# Mutating a nanobody against a Flavobacteriales cupin

The target is a cupin domain-containing protein from Flavobacteriales, possibly just one domain of it. The binder is a 118-residue nanobody.

Target sequence: MIRYNQLDSLHDSTKSLSVNVLFEGKEGVTRSLQINKDGILAEHITKTDAILICVTGEVVYEDEKNNLKTLKAGDFYKIEPQVKHWVKGIENSQLLLIK

Starting nanobody: QVQLVETGGGLVQAGGSLRLSCATSGFTFSDYSMGWYRQAPGKERELVASIFPSGRTIYADSVKGRFTISRDNAKNTISLEMNSLKPDDTAVYYCNILPTLWNTGDNWGQGTQVTVSS

Numbering runs sequentially along each chain, without an antibody scheme. All binding outcomes here come from scoring predicted structures, so neither structures nor outcomes are measured.

The starting nanobody lays CDR2 and nearby framework against the target's Asp38, Ile40, Ala42, Glu43, Trp86 and Lys88. CDR3 reaches the target's Lys15, Leu17, Val19, Leu41, Ala42 and Leu97. Each variant is compared with the baseline, the best design so far, which is initially this one.

## Thr104 to Val

What happens when CDR3's Thr104, which grazes the target's Lys15, becomes Val?

Predicted binding is essentially unchanged, and the baseline stays. Valine makes no lasting target contact, suggesting that the threonine hydroxyl contributes little.

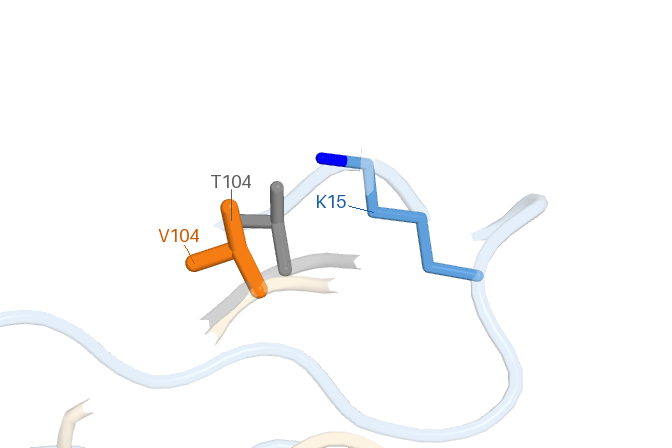
Thr104 to Val near Lys15, with the old side chain gray, the new one orange and target residues blue. Each close-up shows one of several predicted models, with close polar atoms joined by dashes; a bond that most other predictions lack is treated as absent in the text.

## Pro53 to Ala

Pro53 in CDR2 brushes the target's Glu43. How does Ala compare?

Computed binding goes up, and Ala53 joins the baseline. Alanine touches Glu43 just as lightly, so contacts do not explain the gain. Removing proline's backbone constraint may let the loop settle more comfortably.

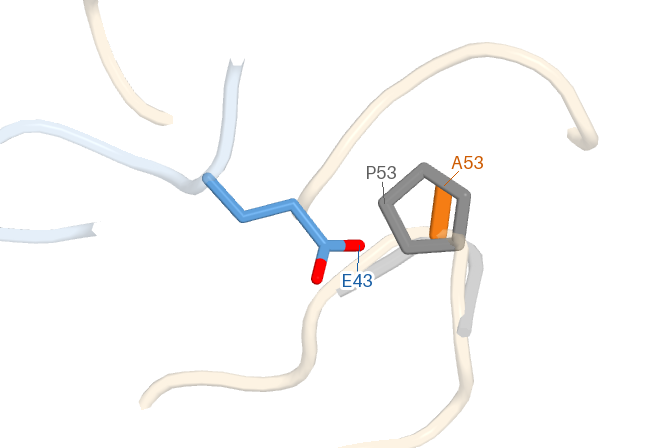
Pro53 to Ala beside the target's Glu43.

## Leu101 to Arg

CDR3's Leu101 rests against the target's Val19, Leu41 and Leu97. What does Arg do there?

The modelled interaction gets weaker, so leucine stays. Arginine keeps Val19 and meets Arg31 but loses both target leucines. Its charge lies near the target's Arg31 and Lys99, and repulsion probably adds to the cost of lost hydrophobic contact. A new salt bridge from binder Arg56 to target Glu43 does not compensate.

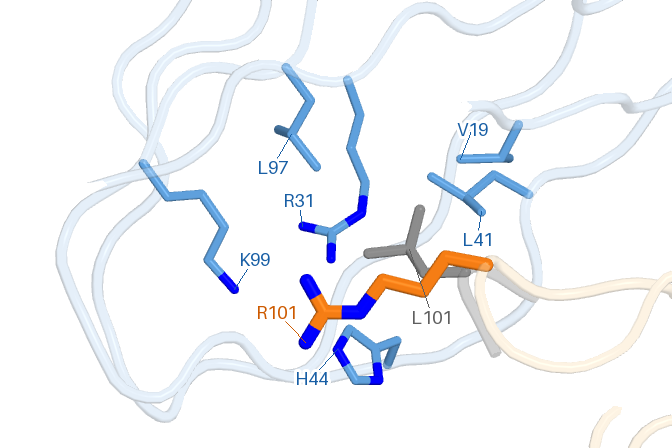
Leu101 to Arg among the target's Val19, Arg31, Leu41, Leu97 and Lys99.

## Trp102 to His

Does it matter if CDR3's Trp102, which has no persistent target contact, becomes His?

The variant is level with the baseline by the score and is set aside. Histidine only skims the target's Arg31, apparently too lightly to matter.

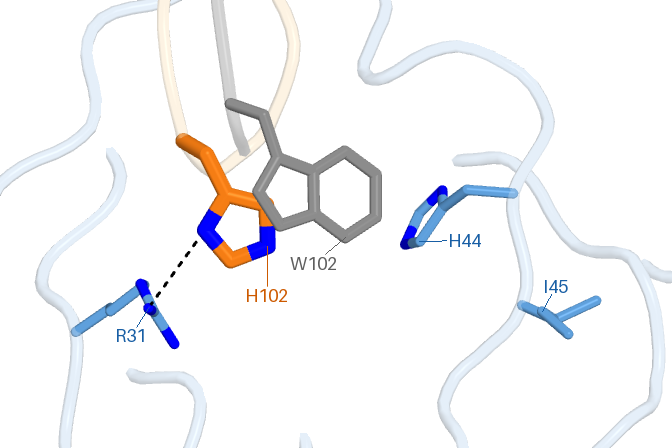
Trp102 to His with the target's Arg31, His44 and Ile45.

## Ser33 to Leu

Ser33 in CDR1 lies at the edge of contact with the target's Ala42. What follows from changing it to Leu?

Predicted binding is far weaker, and serine stays. The nanobody can no longer be placed reliably on the target. Crowding by the larger side chain is plausible, but no trustworthy contacts confirm it.

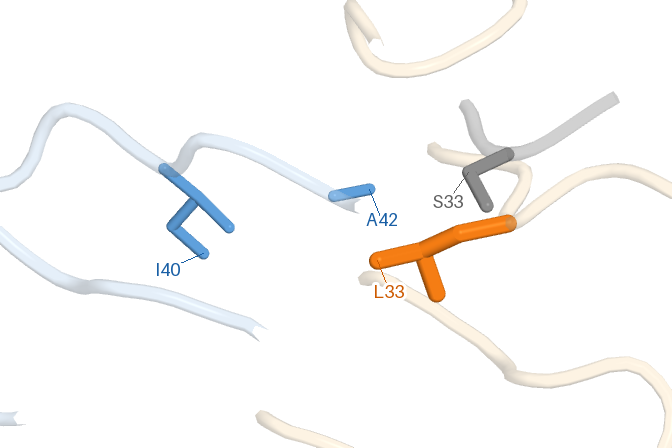
Ser33 to Leu near the target's Ile40 and Ala42.

## Asp106 to Ser

CDR3's Asp106 forms a salt bridge with the target's Lys15. How does Ser fare in its place?

Computed binding holds steady, leaving the baseline as it is. Serine loses touch with the target, while a backbone hydrogen bond appears between binder Pro99 and target Ala42. The salt bridge may be worth little, or the new bond may offset its loss.

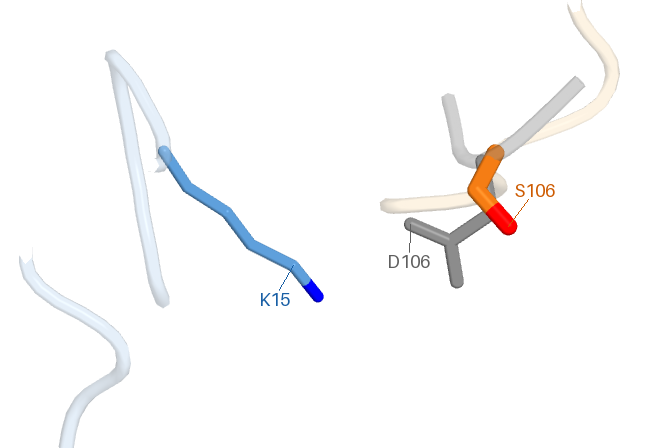
Asp106 to Ser beside the target's Lys15.

## Ser33 to Phe

What if the binder's Ser33, lightly touching the target's Ala42, becomes Phe?

The modelled interaction gets much weaker, and the mutation is dropped. As with leucine, the binding arrangement is uncertain. Both results suggest that this position has little room for a bulky hydrophobic group.

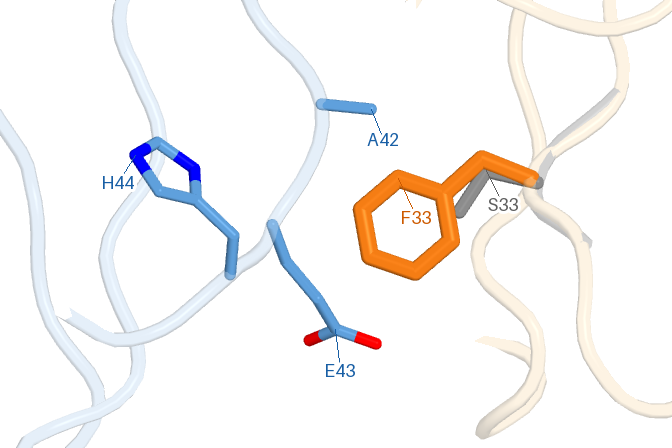
Ser33 to Phe, overlaid on the earlier design's pose, with the target's Ala42, Glu43 and His44.

## Leu101 to Tyr

How does Tyr compare with the binder's Leu101 against the target's Val19, Leu41 and Leu97?

Predicted binding is about the same, and leucine is retained. Tyrosine gives up Val19, keeps Leu41 and Leu97, and reaches the target's Leu33, Thr46 and His44, hydrogen bonding to the histidine. The bond from binder Pro99 to target Ala42 also reappears. The patch seems to accept an uncharged ring without rewarding the extra contacts.

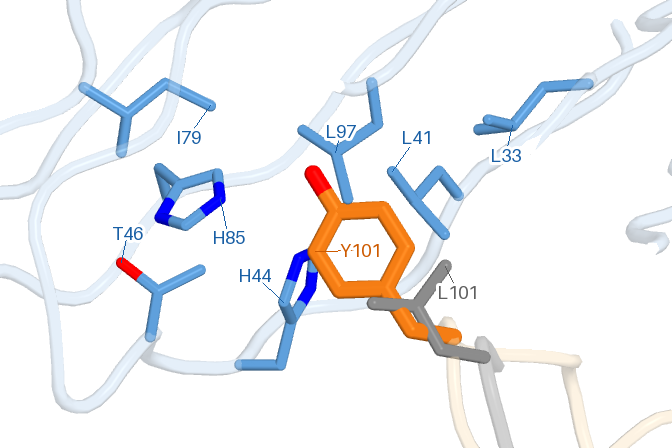
Leu101 to Tyr among the target's Leu33, Leu41, His44, Thr46 and Leu97.

## Phe52 to Arg

CDR2's Phe52 nestles against the target's Ile40, Ala42, Glu43 and Trp86. What is the effect of Arg?

Computed binding goes down sharply, so phenylalanine remains. No dependable placement emerges for the variant. Although the target's Glu43 offers an opposite charge, this largely hydrophobic spot probably favors a nonpolar ring.

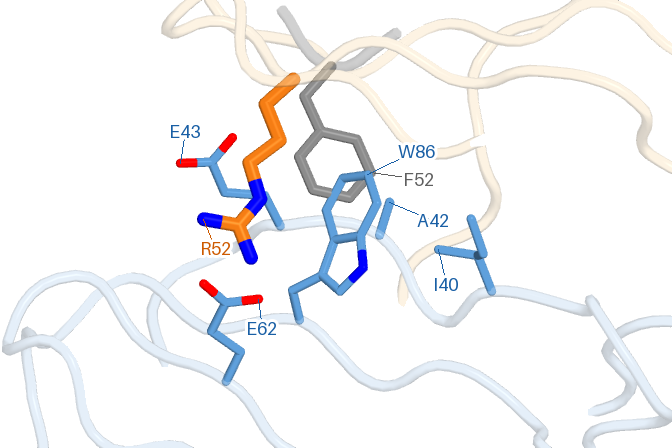
Phe52 to Arg with the target's Ile40, Ala42, Glu43 and Trp86.

## Gly105 to Glu

Gly105 in CDR3 makes no regular contact with the target. What does Glu change?

Predicted binding is stronger, and Glu105 joins Ala53 in the baseline. Glutamate hydrogen bonds to both the side chain and backbone of the target's Ser16, likely anchoring CDR3 where glycine has no side chain to offer.

Elsewhere, binder Glu44 leaves target Thr14, and binder Asp61 no longer sits near the like-charged target Asp38, which may help. The bond from binder Pro99 to target Ala42 forms too, though it also appears in variants that bring no gain.

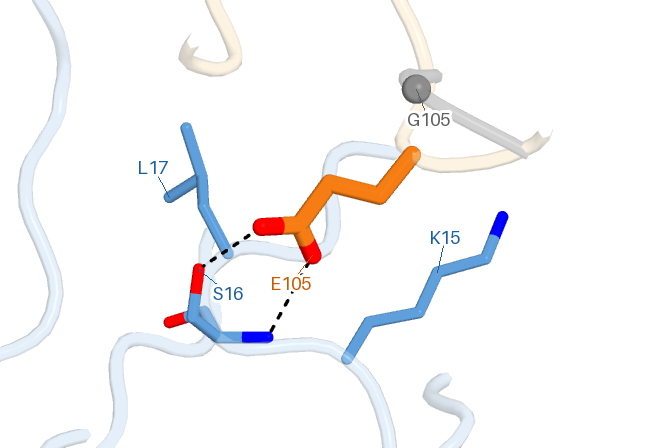
Gly105 to Glu beside the target's Lys15, Ser16 and Leu17.

## Trp102 to Asp

The binder's Trp102 still has no stable target contact. What happens with Asp?

The modelled interaction hardly shifts, and tryptophan stays. Aspartate finds no steady partner either. Together with histidine, it suggests a position that is indifferent to size and charge.

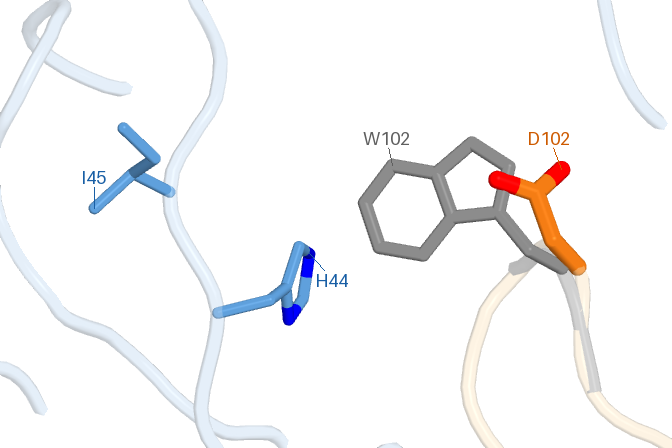
Trp102 to Asp near the target's His44 and Ile45.

## Leu101 to Pro

The binder's Leu101 now meets the target's Val19, Leu33, Leu41 and Leu97. How does Pro perform?

It is comparable by the score and is not adopted. Proline loses Val19 and Leu33, keeps Leu41 and Leu97, and adds the target's His44, while binder Glu44 regains target Thr14. Leucine, tyrosine and proline are all uncharged and all reach Leu41 and Leu97, which may be what separates them from arginine.

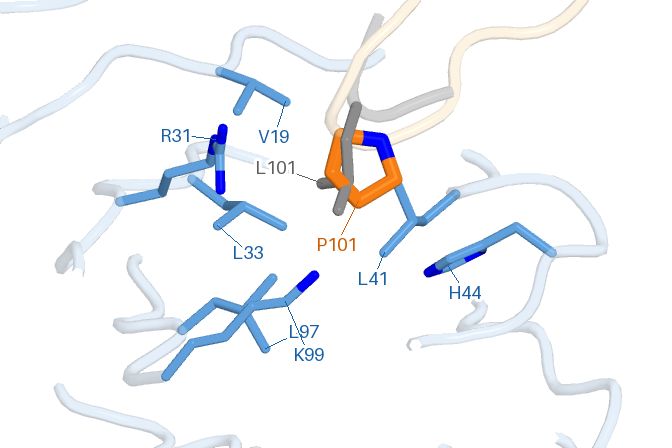
Leu101 to Pro among the target's Val19, Leu33, Leu41, His44 and Leu97.

## Thr100 to Leu

CDR3's Thr100 makes glancing contact with the target's Leu17, Val19, Leu41 and Ala42. What comes of replacing it with Leu?

Computed binding shows no clear change, so the baseline stands. Leucine settles against the target's Ala42 and His44, apparently trading scattered light contacts for firmer ones of similar total worth.

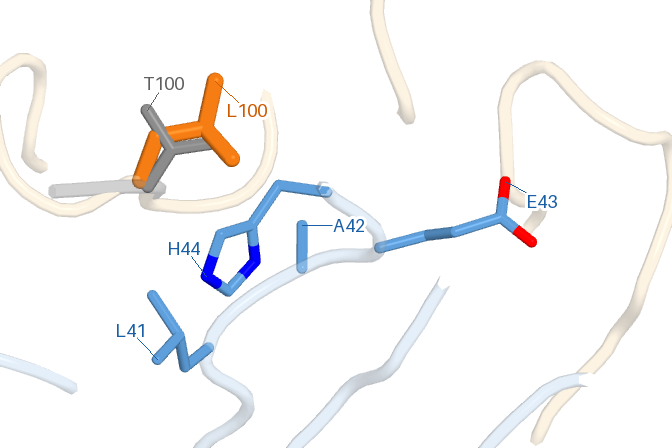
Thr100 to Leu with the target's Leu41, Ala42 and His44.

## Arg56 to Met

Arg56 in CDR2 lies against the target's Trp86. How does Met compare?

The variant is inferior by the score, and arginine stays. Methionine still meets Trp86, and binder Ser54 gains a backbone hydrogen bond to target Glu43, so the contacts offer no clear cause. Arginine's charge may matter, through attraction to the tryptophan ring or the nearby glutamate.

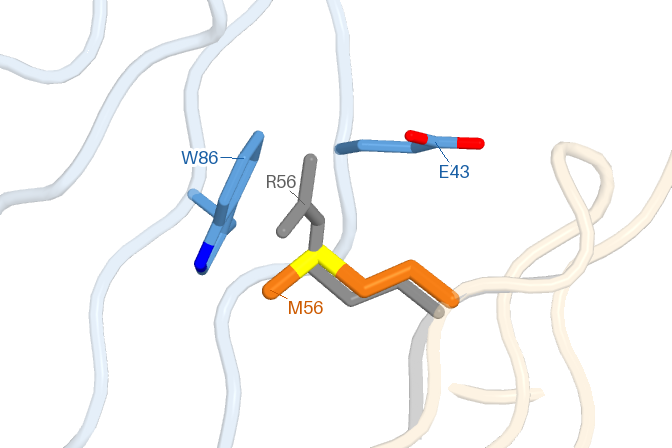
Arg56 to Met beside the target's Glu43 and Trp86.

## Ser50 to Arg

What does Arg do in place of CDR2's Ser50, which just reaches the target's Ile40?

Predicted binding is weaker, and serine is kept. Arginine presses on Ile40 and hydrogen bonds to the backbone of target Asp38, while binder Thr104 gains target Val19. However, binder Leu47 loses Ile40 and binder Phe52 loses target Ala42. The long side chain seems to make its contacts at its neighbors' expense.

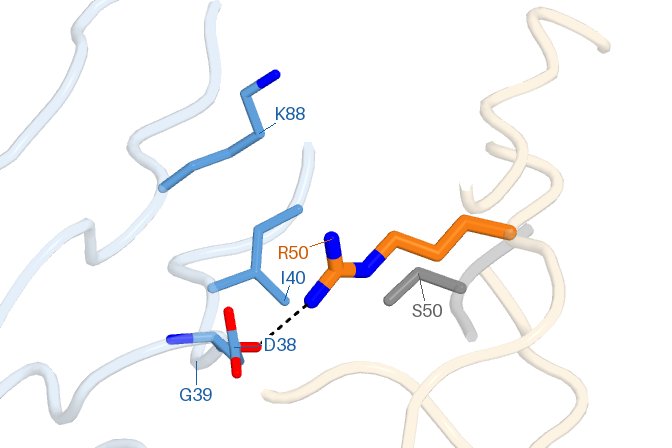
Ser50 to Arg with the target's Asp38, Gly39, Ile40 and Lys88.

## Phe52 to Tyr

The binder's Phe52 contacts the target's Ile40, Ala42, Glu43 and Trp86. What difference does Tyr make?

Computed binding goes down steeply, and the baseline is unaltered. Tyrosine meets the same residues, so the contacts leave the drop unexplained. Its hydroxyl may be crowded or buried without a partner, which would fit with polar arginine also faring poorly here.

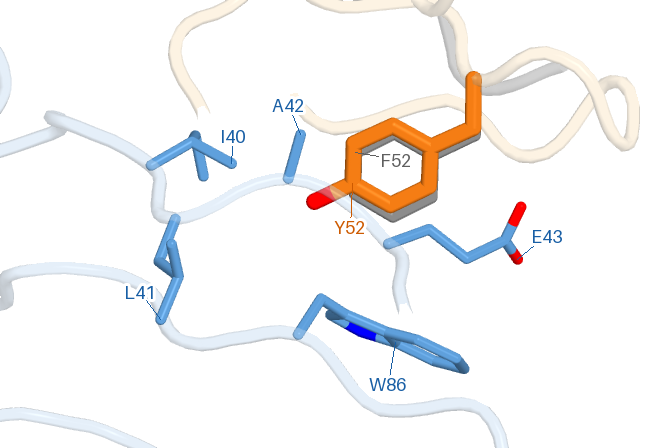
Phe52 to Tyr among the target's Ile40, Ala42, Glu43 and Trp86.

## Ser54 to Leu

CDR2's Ser54 hydrogen bonds to the target's Glu43. What happens when it becomes Leu?

The modelled interaction gets far weaker, so serine stays. Leucine only grazes the target's Glu43 and Lys84. It removes the hydrogen bond and puts a hydrophobic group near charged residues, and both changes probably hurt.

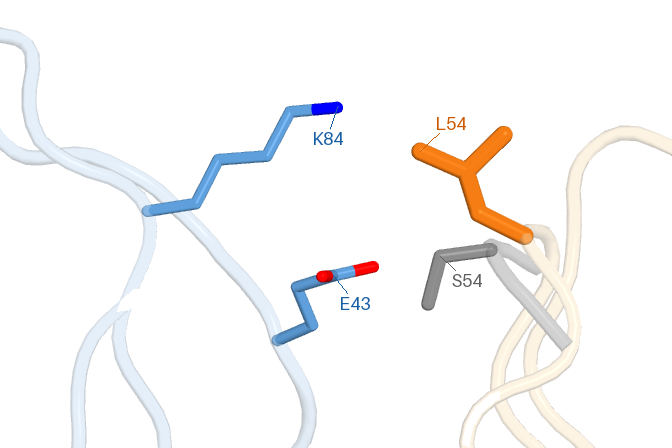
Ser54 to Leu near the target's Glu43 and Lys84.

## The resulting design

The best design carries Pro53 to Ala and Gly105 to Glu. Its predicted binding is much stronger than that of the starting nanobody, though the modelled interface is only moderately certain.

Final nanobody: QVQLVETGGGLVQAGGSLRLSCATSGFTFSDYSMGWYRQAPGKERELVASIFASGRTIYADSVKGRFTISRDNAKNTISLEMNSLKPDDTAVYYCNILPTLWNTEDNWGQGTQVTVSS

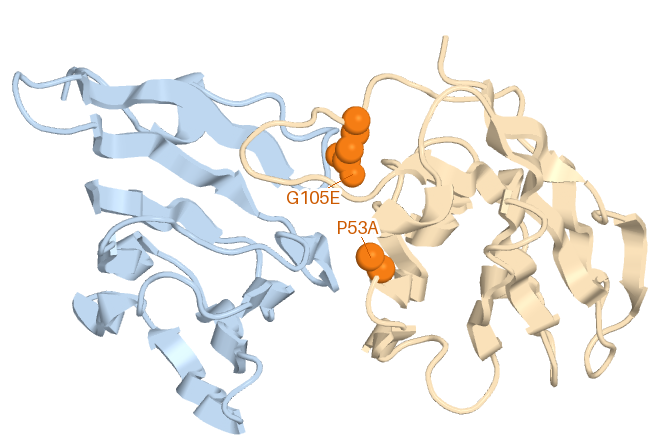
The whole final complex, with the target pale blue, the binder pale orange and the side chains at mutated positions 53 and 105 as orange spheres.

## What this target wants from a binder

In CDR2, the predictions favor Phe52 against the target's Ile40, Ala42 and Trp86, a small hydrogen-bonding Ser54 for target Glu43, and Arg56 on target Trp86. They prefer alanine to proline at binder position 53.

In CDR3, they favor Glu105 to engage the target's Ser16 and an uncharged residue at 101 that reaches the target's Leu41 and Leu97. Binder positions 100, 102, 104 and 106 tolerate the mutations tried.

The predictions argue against bulk at binder positions 33 and 50, added polarity at 52, a hydrophobic replacement at 54 or 56, and positive charge at 101, close to the target's Arg31 and Lys99.